# Substitutions in a minibinder against a Brachyspira acetyltransferase

The target is a GT family acetyltransferase from Brachyspira: MEIELIESIDSSNYNEEIIKDSFNIRENWSLKESLNNNKIKKNLYDIKKDNIHIGVCLSWLLEEFTYIEYFAIERKYRCMGYGSAALKKLIKMYDNIILEVVPEDTNDLAYRRVNWYRSLGFYLYNDTYPYPYFLDNGEVTFIDFRLMSSNELTSYEYKKIVNLLHKNIYNLY

The starting design is a helical minibinder of 70 residues: MSEVIEFVLERLKGKGEEDFNEIVNEYIERFGDDPEKIDELGRYAKETGDPQLRSFNIYLRLILRKLYYD

Here is the predicted structure of the unmutated complex.
């Protein structure tokens, strides 16, 4: 199995379609605008299997941490181990990957998702992570989520990354 | 009125945002991540302008994205 992550030359319509389909995005969202409208560097990768474009990864570089905004394998290529192979390569490419997850005790899907990440070496933090979401009227509310990381965090680093996410990804302050 | 809309409206009666997680779990058990059902609910929420239903729809889409997709 040969999985490669290749820097995307442009924000192709194919990557945008994969993201929109995978994340059920119906709002007027543009990948090109997302890439151009940031103080913080984003990286867009084509995920390829034997030179066939099968998926996409969009990440943010937040100092020594990497936040993955979108990671998706196209539906027809799923359940073939390609997602695991791609994520293993991402773990080697970056110093520390940060994931926001639904708490594992929420339902069977959340349990399986967290354990999939554990099987790849991710650490789960049981502290409540207040995940912000924005209502139509512009108000923000918080959902009880968790963080996971590809390398273990100290208590100081954990608090730092929560602040970095809230400030830079969600613009809370 | 469609099945997904009736399902959601019935469960939202007398509920607040603190109850959304439980309703989402019941939703997933019945409908999974079927994009046609999600779209149908979204269109209805937009048409009616019901603040609670619109908030639930946003919450639901977020949770489904995290559970079914990387």
């Amino acid at each position: 199995m040969e999985i490669e992550l290749i820097e995307s030359i442009d924000s192709s319509n194919y990557n945008e379609e994969i993201i929109k389909d995978s994340f059920n995005i119906r709002e007027n969202w543009s990948l090109k605008e997302s890439l151009n409208n940031n103080k913080i560097k984003k990286n867009l990768y084509d995920i390829k299997k034997d030179n066939i474009h099968i998926g996409v990864c969009l990440s943010w570089l937040l100092e020594e941490f990497t936040y993955i905004e979108y990671f998706a394998i196209e539906r027809k290529y799923r359940c073939m181990g390609y997602g695991s192979a791609a994520l293993k390569k991402l773990i080697k490419m970056y110093d520390n990957i940060i994931l926001e997850v639904v708490p594992e005790d929420t339902n069977d899907l959340a349990y399986r998702r967290v354990n999939w990440y554990r099987s790849l070496g991710f650490y789960l933090y049981n502290d409540t992570y207040p995940y912000p979401y924005f209502l139509d009227n512009g108000e923000v509310t918080f959902i009880d989520f968790r963080l996971m990381s590809s390398n273990e965090l100290t208590s100081y680093e954990y608090k730092k990354i929560v602040n970095l996410l809230h400030k830079n990804i969600y613009n809370l302050y | 009125m469609s099945e997904v809309i009736e399902f959601v409206l019935e469960r939202l009666k007398g509920k607040g945002e603190e109850d959304f997680n439980e309703i989402v779990n019941e939703y997933i058990e019945r409908f999974g991540d079927d994009p046609e059902k999600i779209d149908e609910l979204g269109r209805y929420a937009k048409e009616t302008g019901d603040p609670q239903l619109r908030s639930f729809n946003i919450y639901l889409r977020l949770i489904l994205r995290k559970l079914y997709y990387d």

The binder lays its fourth helix across a hydrophobic patch formed by target Tyr131, Tyr133, Ile143 and Phe145, with target Glu100 and Asp136 offering charged partners. Its C-terminal end reaches target Phe23, Val102, Leu109 and Arg113, while its second and third helices touch nearby target loops. All structures and binding outcomes here are computed rather than measured. Each variant is compared with its parent, the best design up to that point.

## L62D/L67V

Binder Leu62 rests on target Tyr131 and Tyr133, and binder Leu67 on target Val102, Leu109 and Ala110. The L62D/L67V change greatly decreases predicted affinity. The model cannot place this variant reliably. A carboxylate would probably be costly to bury among aromatic rings, and valine has less reach than leucine, but either substitution could be responsible.

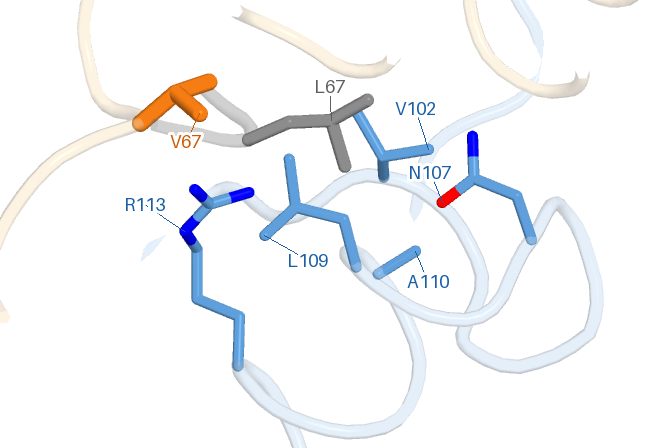
L67V near target Val102, Leu109 and Ala110, with the old side chain gray, the new one orange and target residues blue. Here and below, any dashes link polar atoms that lie close in one sampled model; a bond that most other predictions lack is treated as absent in the text.

## D39K/F56Y/Y59F

Binder Asp39 forms a salt bridge with target Arg26, binder Phe56 has no consistent partner, and binder Tyr59 lies against target Tyr133 and Ile143. Should the binder carry D39K/F56Y/Y59F, its affinity is predicted to fall steeply. No dependable binding mode emerges. The charge reversal is the most drastic change chemically, but there are no contacts to tie the loss to it.

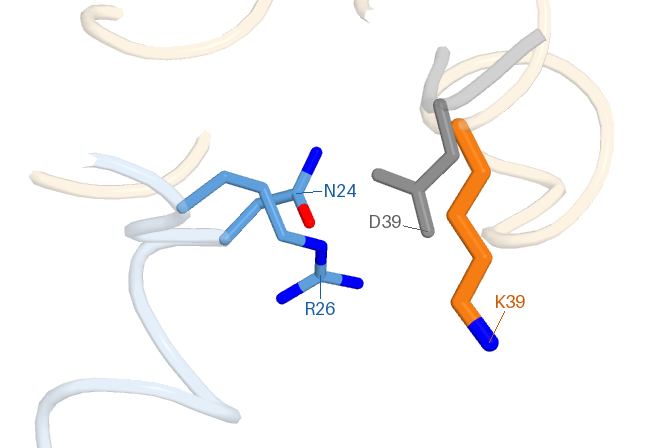
D39K near target Asn24 and Arg26, with the variant laid onto the parent's pose.

## L62F/I63F/Y68R

Binder Leu62 and Ile63 cover the aromatic patch, the latter at target Phe145, while binder Tyr68 leans on target Leu109. L62F/I63F/Y68R makes modelled binding much weaker, and the binder's placement becomes uncertain. Two adjacent phenylalanines may crowd the patch, although the arginine could also contribute.

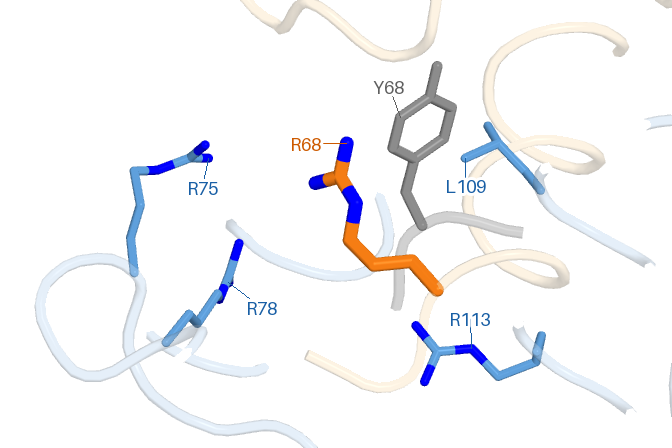
Y68R with target Arg75, Arg78, Leu109 and Arg113.

## S55N/D70Q

Binder Ser55 only grazes target Tyr133 and Leu135, and the binder's terminal Asp70 shares a main-chain hydrogen bond with target Phe71. The S55N/D70Q change increases predicted affinity, and this variant becomes the parent.

Binder Asn55 now sits against target Leu135 and hydrogen bonds to the backbone of target Asp136, a residue that binder Ile58 also comes to touch. Binder Gln70 gives up the main-chain bond and makes only glancing contacts. The longer reach of the amide at 55 is the likelier source of the gain, though removing a charge from the tail may help too.

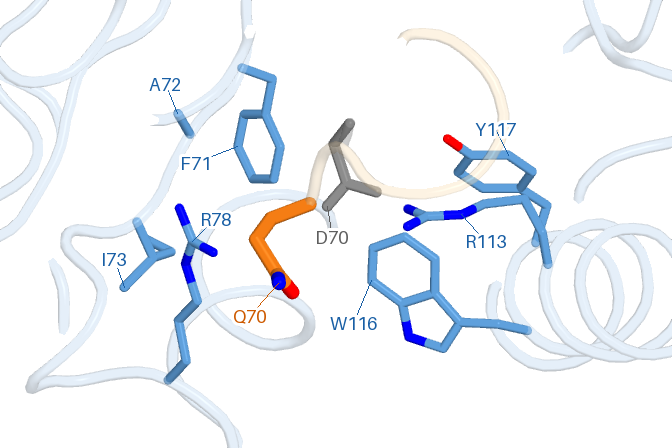
D70Q with target Phe71, Arg78, Arg113 and Trp116.

## N25S/Y59F/L62G

Binder Asn25 hydrogen bonds to target Asn107 and the backbone of target Thr106. Binder Tyr59 and Leu62 share the hydrophobic patch, the leucine now spanning target Tyr131, Tyr133, Ile143 and Phe145. With N25S/Y59F/L62G, affinity is expected to fall sharply.

Binder Phe59 keeps the tyrosine's partners, but Ser25 retains only the bond to target Thr106, and Gly62 loses hold of the patch. Glycine removes a central side chain and tends to destabilize helices, so it is the leading suspect.

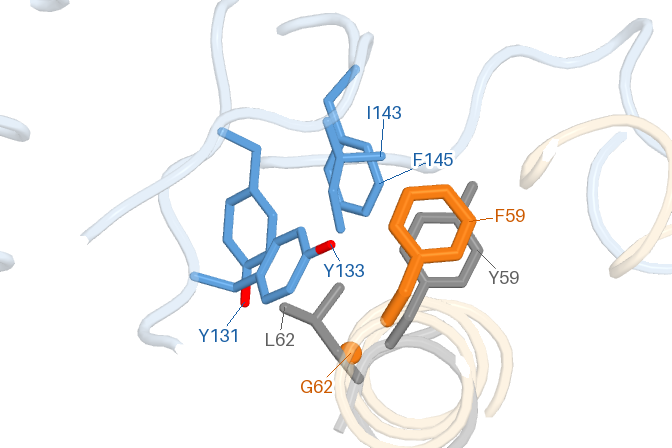
Y59F and L62G with target Tyr131, Tyr133, Ile143 and Phe145.

## N55L/Y59F/K66H

Binder Asn55 bonds to the backbone of target Asp136, binder Tyr59 meets target Tyr133 and Ile143, and binder Lys66 pairs with target Glu100. N55L/Y59F/K66H makes predicted binding weaker.

Binder Leu55 contacts target Tyr133 and Leu135, but its side chain cannot hydrogen bond. Binder Phe59 touches only target Ile143, and binder His66 lies on target Tyr131 and Phe145 without the salt bridge. Binder Arg54 and Ile58 also lose their packing against target Asp136, so several small losses may add up.

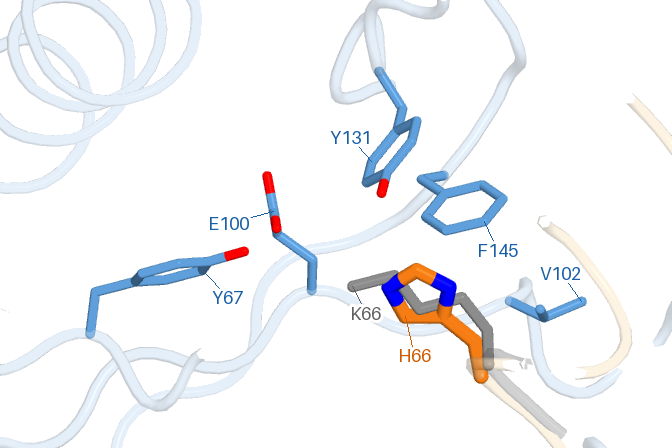
K66H with target Glu100, Tyr131 and Phe145.

## E17W/I38Q

Glu17, on the binder's second helix, touches target Leu135, and Ile38, on its third, brushes target Asn24. The E17W/I38Q change decreases computed affinity. The tryptophan reaches target Tyr133, Thr141 and Ile143, while the glutamine finds no lasting partner. Main-chain bonds to target Tyr133 appear, but binder Leu62 loses contact with that residue, suggesting that the bulky indole disturbs existing packing.

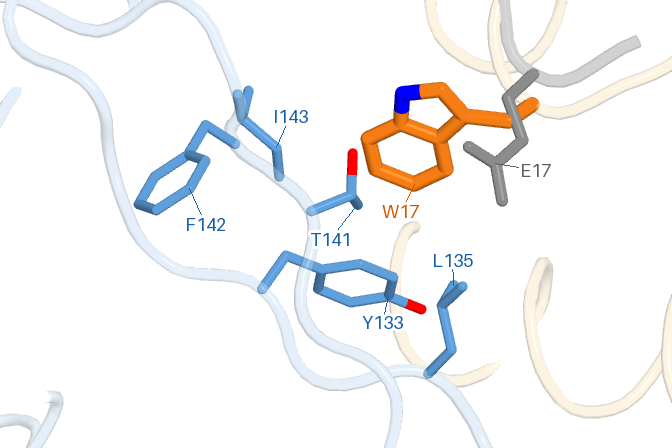
E17W with target Tyr133, Leu135, Thr141 and Ile143.

## E17L/I38S/R54H

Binder Glu17 and Ile38 again start beside target Leu135 and Asn24, and binder Arg54 forms a salt bridge with target Asp136. Should the binder carry E17L/I38S/R54H, its predicted affinity drops a long way. The complex is too uncertain to read contacts from. A shorter, mostly neutral histidine would replace the arginine's salt bridge poorly, and serine might weaken the third helix, but neither effect is isolated.

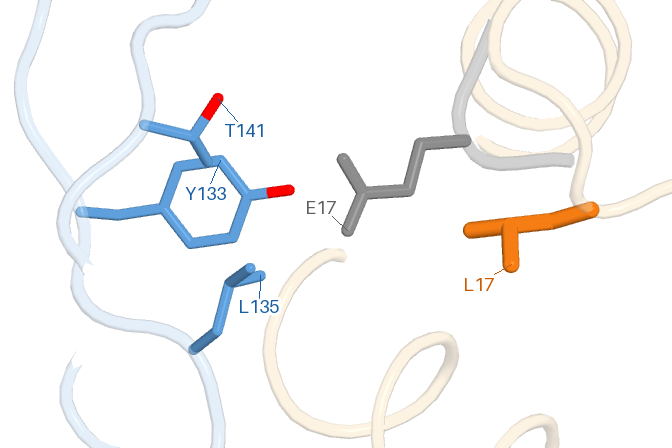
E17L near target Tyr133, Leu135 and Thr141, with the variant laid onto the parent's pose.

## N25V/R65D

Binder Asn25 bonds to target Thr106 and Asn107, and binder Arg65 lies along target Phe23. N25V/R65D weakens modelled binding. The valine merely skims the loop that the asparagine held, while the aspartate stays against target Phe23. Lost hydrogen bonds and a carboxylate close to an aromatic ring are both plausible costs.

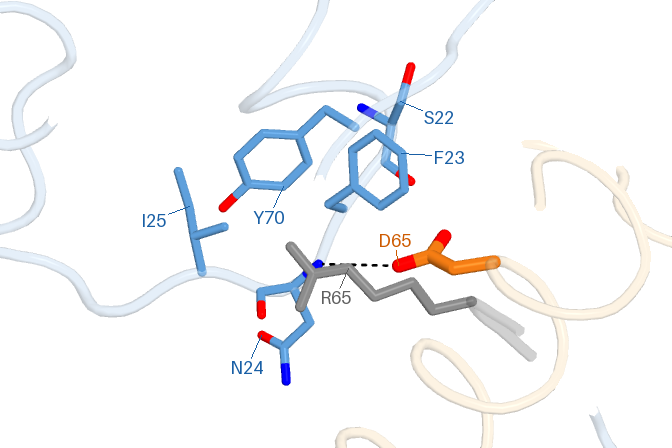
R65D with target Phe23, Asn24 and Tyr70.

## P51S/L62I

Binder Pro51, early in the fourth helix, makes no persistent target contact, whereas binder Leu62 sits in the middle of the hydrophobic patch. The P51S/L62I change raises predicted affinity, and both substitutions are carried forward.

Binder Ser51 gains a hydrogen bond to target Asp136, although binder Ile58 loses its contact there. The isoleucine keeps all of the leucine's partners. The new bond is the more visible explanation, but a better fit of the branched side chain cannot be excluded.

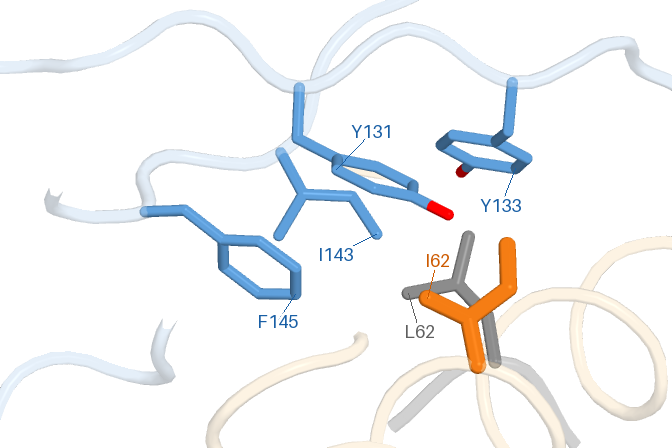
L62I with target Tyr131, Tyr133, Ile143 and Phe145.

## D39K/L67E

Binder Asp39 pairs with target Arg26, and binder Leu67 nestles among target Val102, Leu109 and Ala110. If the binder carries D39K/L67E, its affinity is predicted to fall heavily.

The glutamate leaves that hydrophobic site, and the lysine only brushes target Glu27. The whole binder shifts, gaining contacts through its Gln70 but losing hydrogen bonds to target Asn24 and Asn107 and the packing of its Ile63 on target Phe145. A charge at the leucine's nonpolar site probably drives the rearrangement.

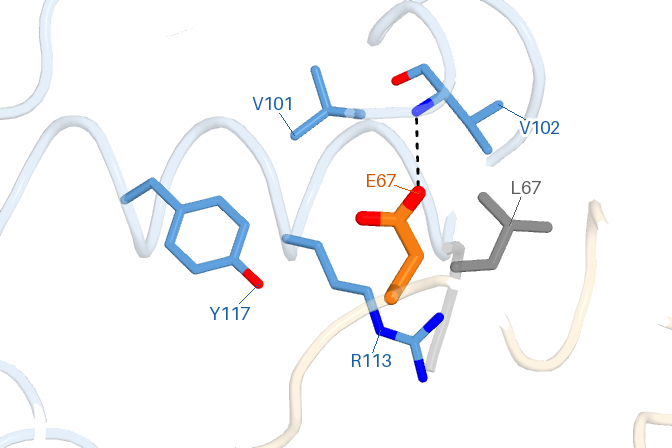
L67E near target Val102, Arg113 and Tyr117, with the parent laid onto the new pose.

## D39R/L64I

Binder Asp39 again starts in its salt bridge with target Arg26, and binder Leu64 has no regular target partner. D39R/L64I leaves predicted binding about the same, so the parent stays. The arginine does not engage the target, and the isoleucine just grazes target Asn24. The salt bridge therefore seems dispensable, which suggests that its loss alone does not explain the two D39K variants.

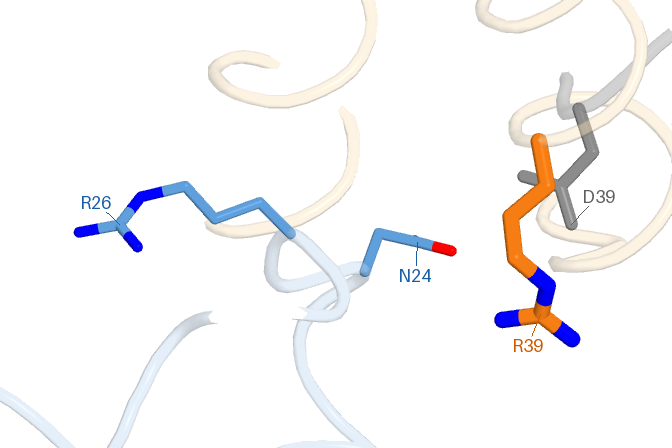
D39R with target Asn24 and Arg26.

## R61D/R65M

Binder Arg61 and Arg65 hydrogen bond to the target backbone at Asn24 and Phe23, respectively, and the latter arginine also leans on that phenylalanine. The R61D/R65M change greatly lowers computed affinity, and the binder no longer has a well-defined position. Neither new side chain can donate a hydrogen bond to a carbonyl, which may release this edge of the interface.

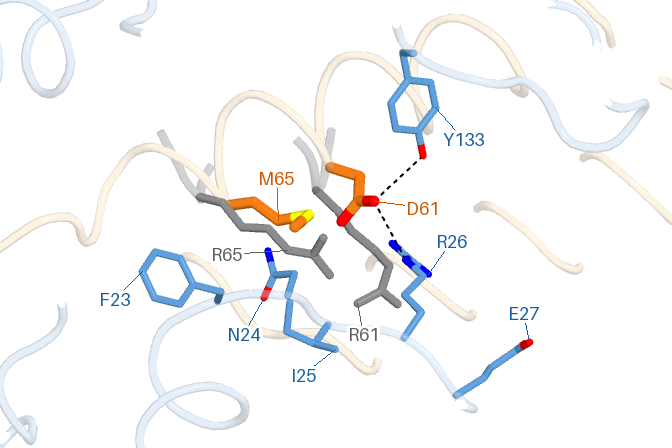
R61D and R65M with target Phe23, Asn24, Arg26 and Tyr133.

## E17L/Y59F/K66H

Binder Glu17 touches target Leu135, binder Tyr59 rests on target Tyr133 and Ile143, and binder Lys66 lies over target Tyr131 and Phe145 while pairing with target Glu100. Should the binder carry E17L/Y59F/K66H, its affinity is predicted to rise. This variant becomes the parent.

Binder Leu17 covers both target Tyr133 and Leu135, and binder Asn55 adds a main-chain bond to that tyrosine. Binder Phe59 and His66 preserve their predecessors' packing, although the salt bridge goes and binder Ile62 loses target Tyr133 and Phe145.

Y59F/K66H fared worse alongside N55L, so the nonpolar residue at 17 and the retained Asn55 may make the difference, though the parents differ too. All three substitutions appeared earlier in losing variants, which shows how little a combined result says about each member.

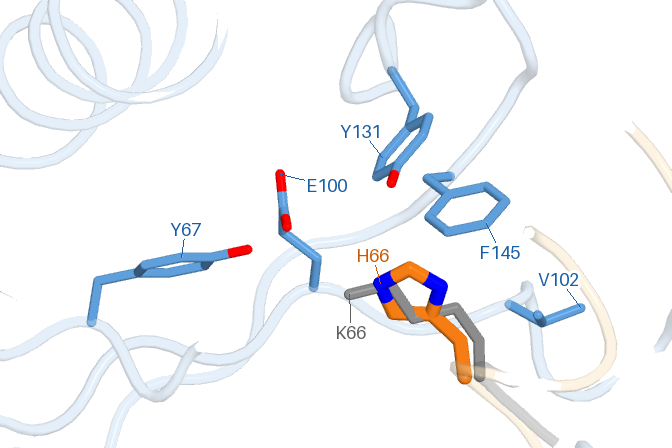
K66H with target Tyr67, Glu100, Tyr131 and Phe145.

## N57H/R65K

Binder Asn57 has no stable target contact, while binder Arg65 now meets target Phe23 and Tyr70 and bonds to the backbone of target Glu69. N57H/R65K makes no appreciable difference to modelled binding and is not kept. The histidine also stays clear of the target, and the lysine reproduces the arginine's contacts, probably because it too has a long aliphatic stem ending in a charged donor.

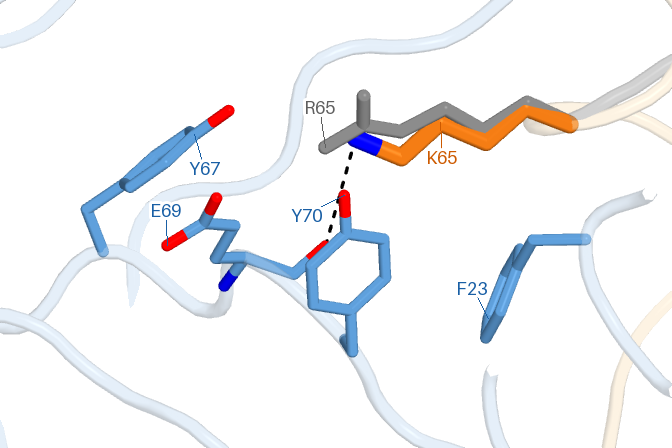
R65K with target Phe23, Glu69 and Tyr70.

## I38L/R65K

Binder Ile38 sits against target Asn24, and binder Arg65 engages target Phe23, Glu69 and Tyr70. The I38L/R65K change leaves predicted affinity essentially unaltered, and the parent is retained. Both new side chains keep the old partners. Binder Asp39 regains its salt bridge to target Arg26 while binder Ser51 loses its bond to target Asp136, changes that may offset each other.

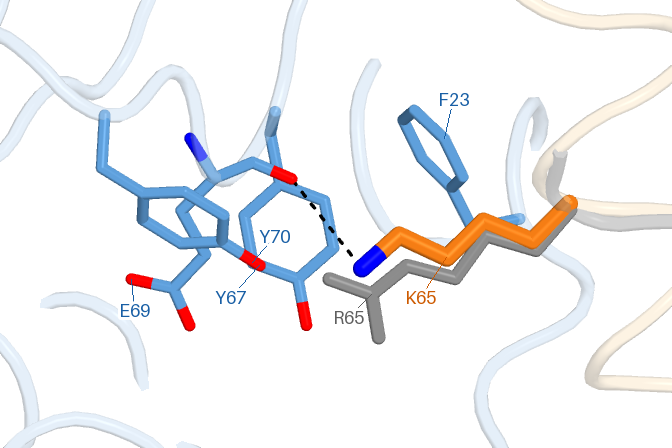
R65K with target Phe23, Tyr67, Glu69 and Tyr70.

## The final design: E17L/P51S/S55N/Y59F/L62I/K66H/D70Q

The best design overall is predicted to bind far better than the starting one: MSEVIEFVLERLKGKGLEDFNEIVNEYIERFGDDPEKIDELGRYAKETGDSQLRNFNIFLRIILRHLYYQ

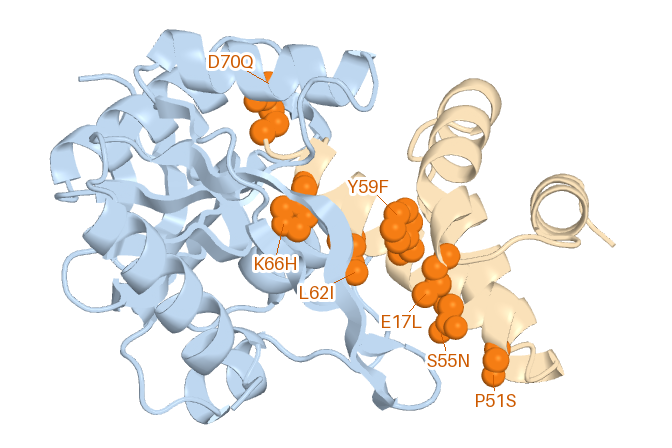
The whole final complex, with the target pale blue, the binder pale orange and the side chains that differ from the start as orange spheres.

## What this target wants

Since every variant combines substitutions, preferences at single positions are inferences. The predictions favor a hydrophobic face on the binder's fourth helix, with Ile58, Phe59, Ile62 and Ile63 covering target Tyr131, Tyr133, Ile143 and Phe145. Binder Leu67 fills the site at target Val102, Leu109 and Ala110, and binder Leu17 extends the cover to target Leu135.

Around that face, they favor hydrogen bond donors: binder Ser51 and Asn55 toward target Asp136, with binder Arg54 alongside, binder Asn25 toward target Thr106 and Asn107, and binder Arg61 toward the backbone of target Asn24. Binder position 65 accepts arginine or lysine, and histidine serves at 66. The salt bridges from binder positions 39 and 66 appear optional.

The predictions disfavor combinations that put aspartate or glycine at binder position 62, phenylalanines at both 62 and 63, glutamate or valine at 67, or tryptophan at 17, and those that remove the donors at 25, 55, 61 and 65.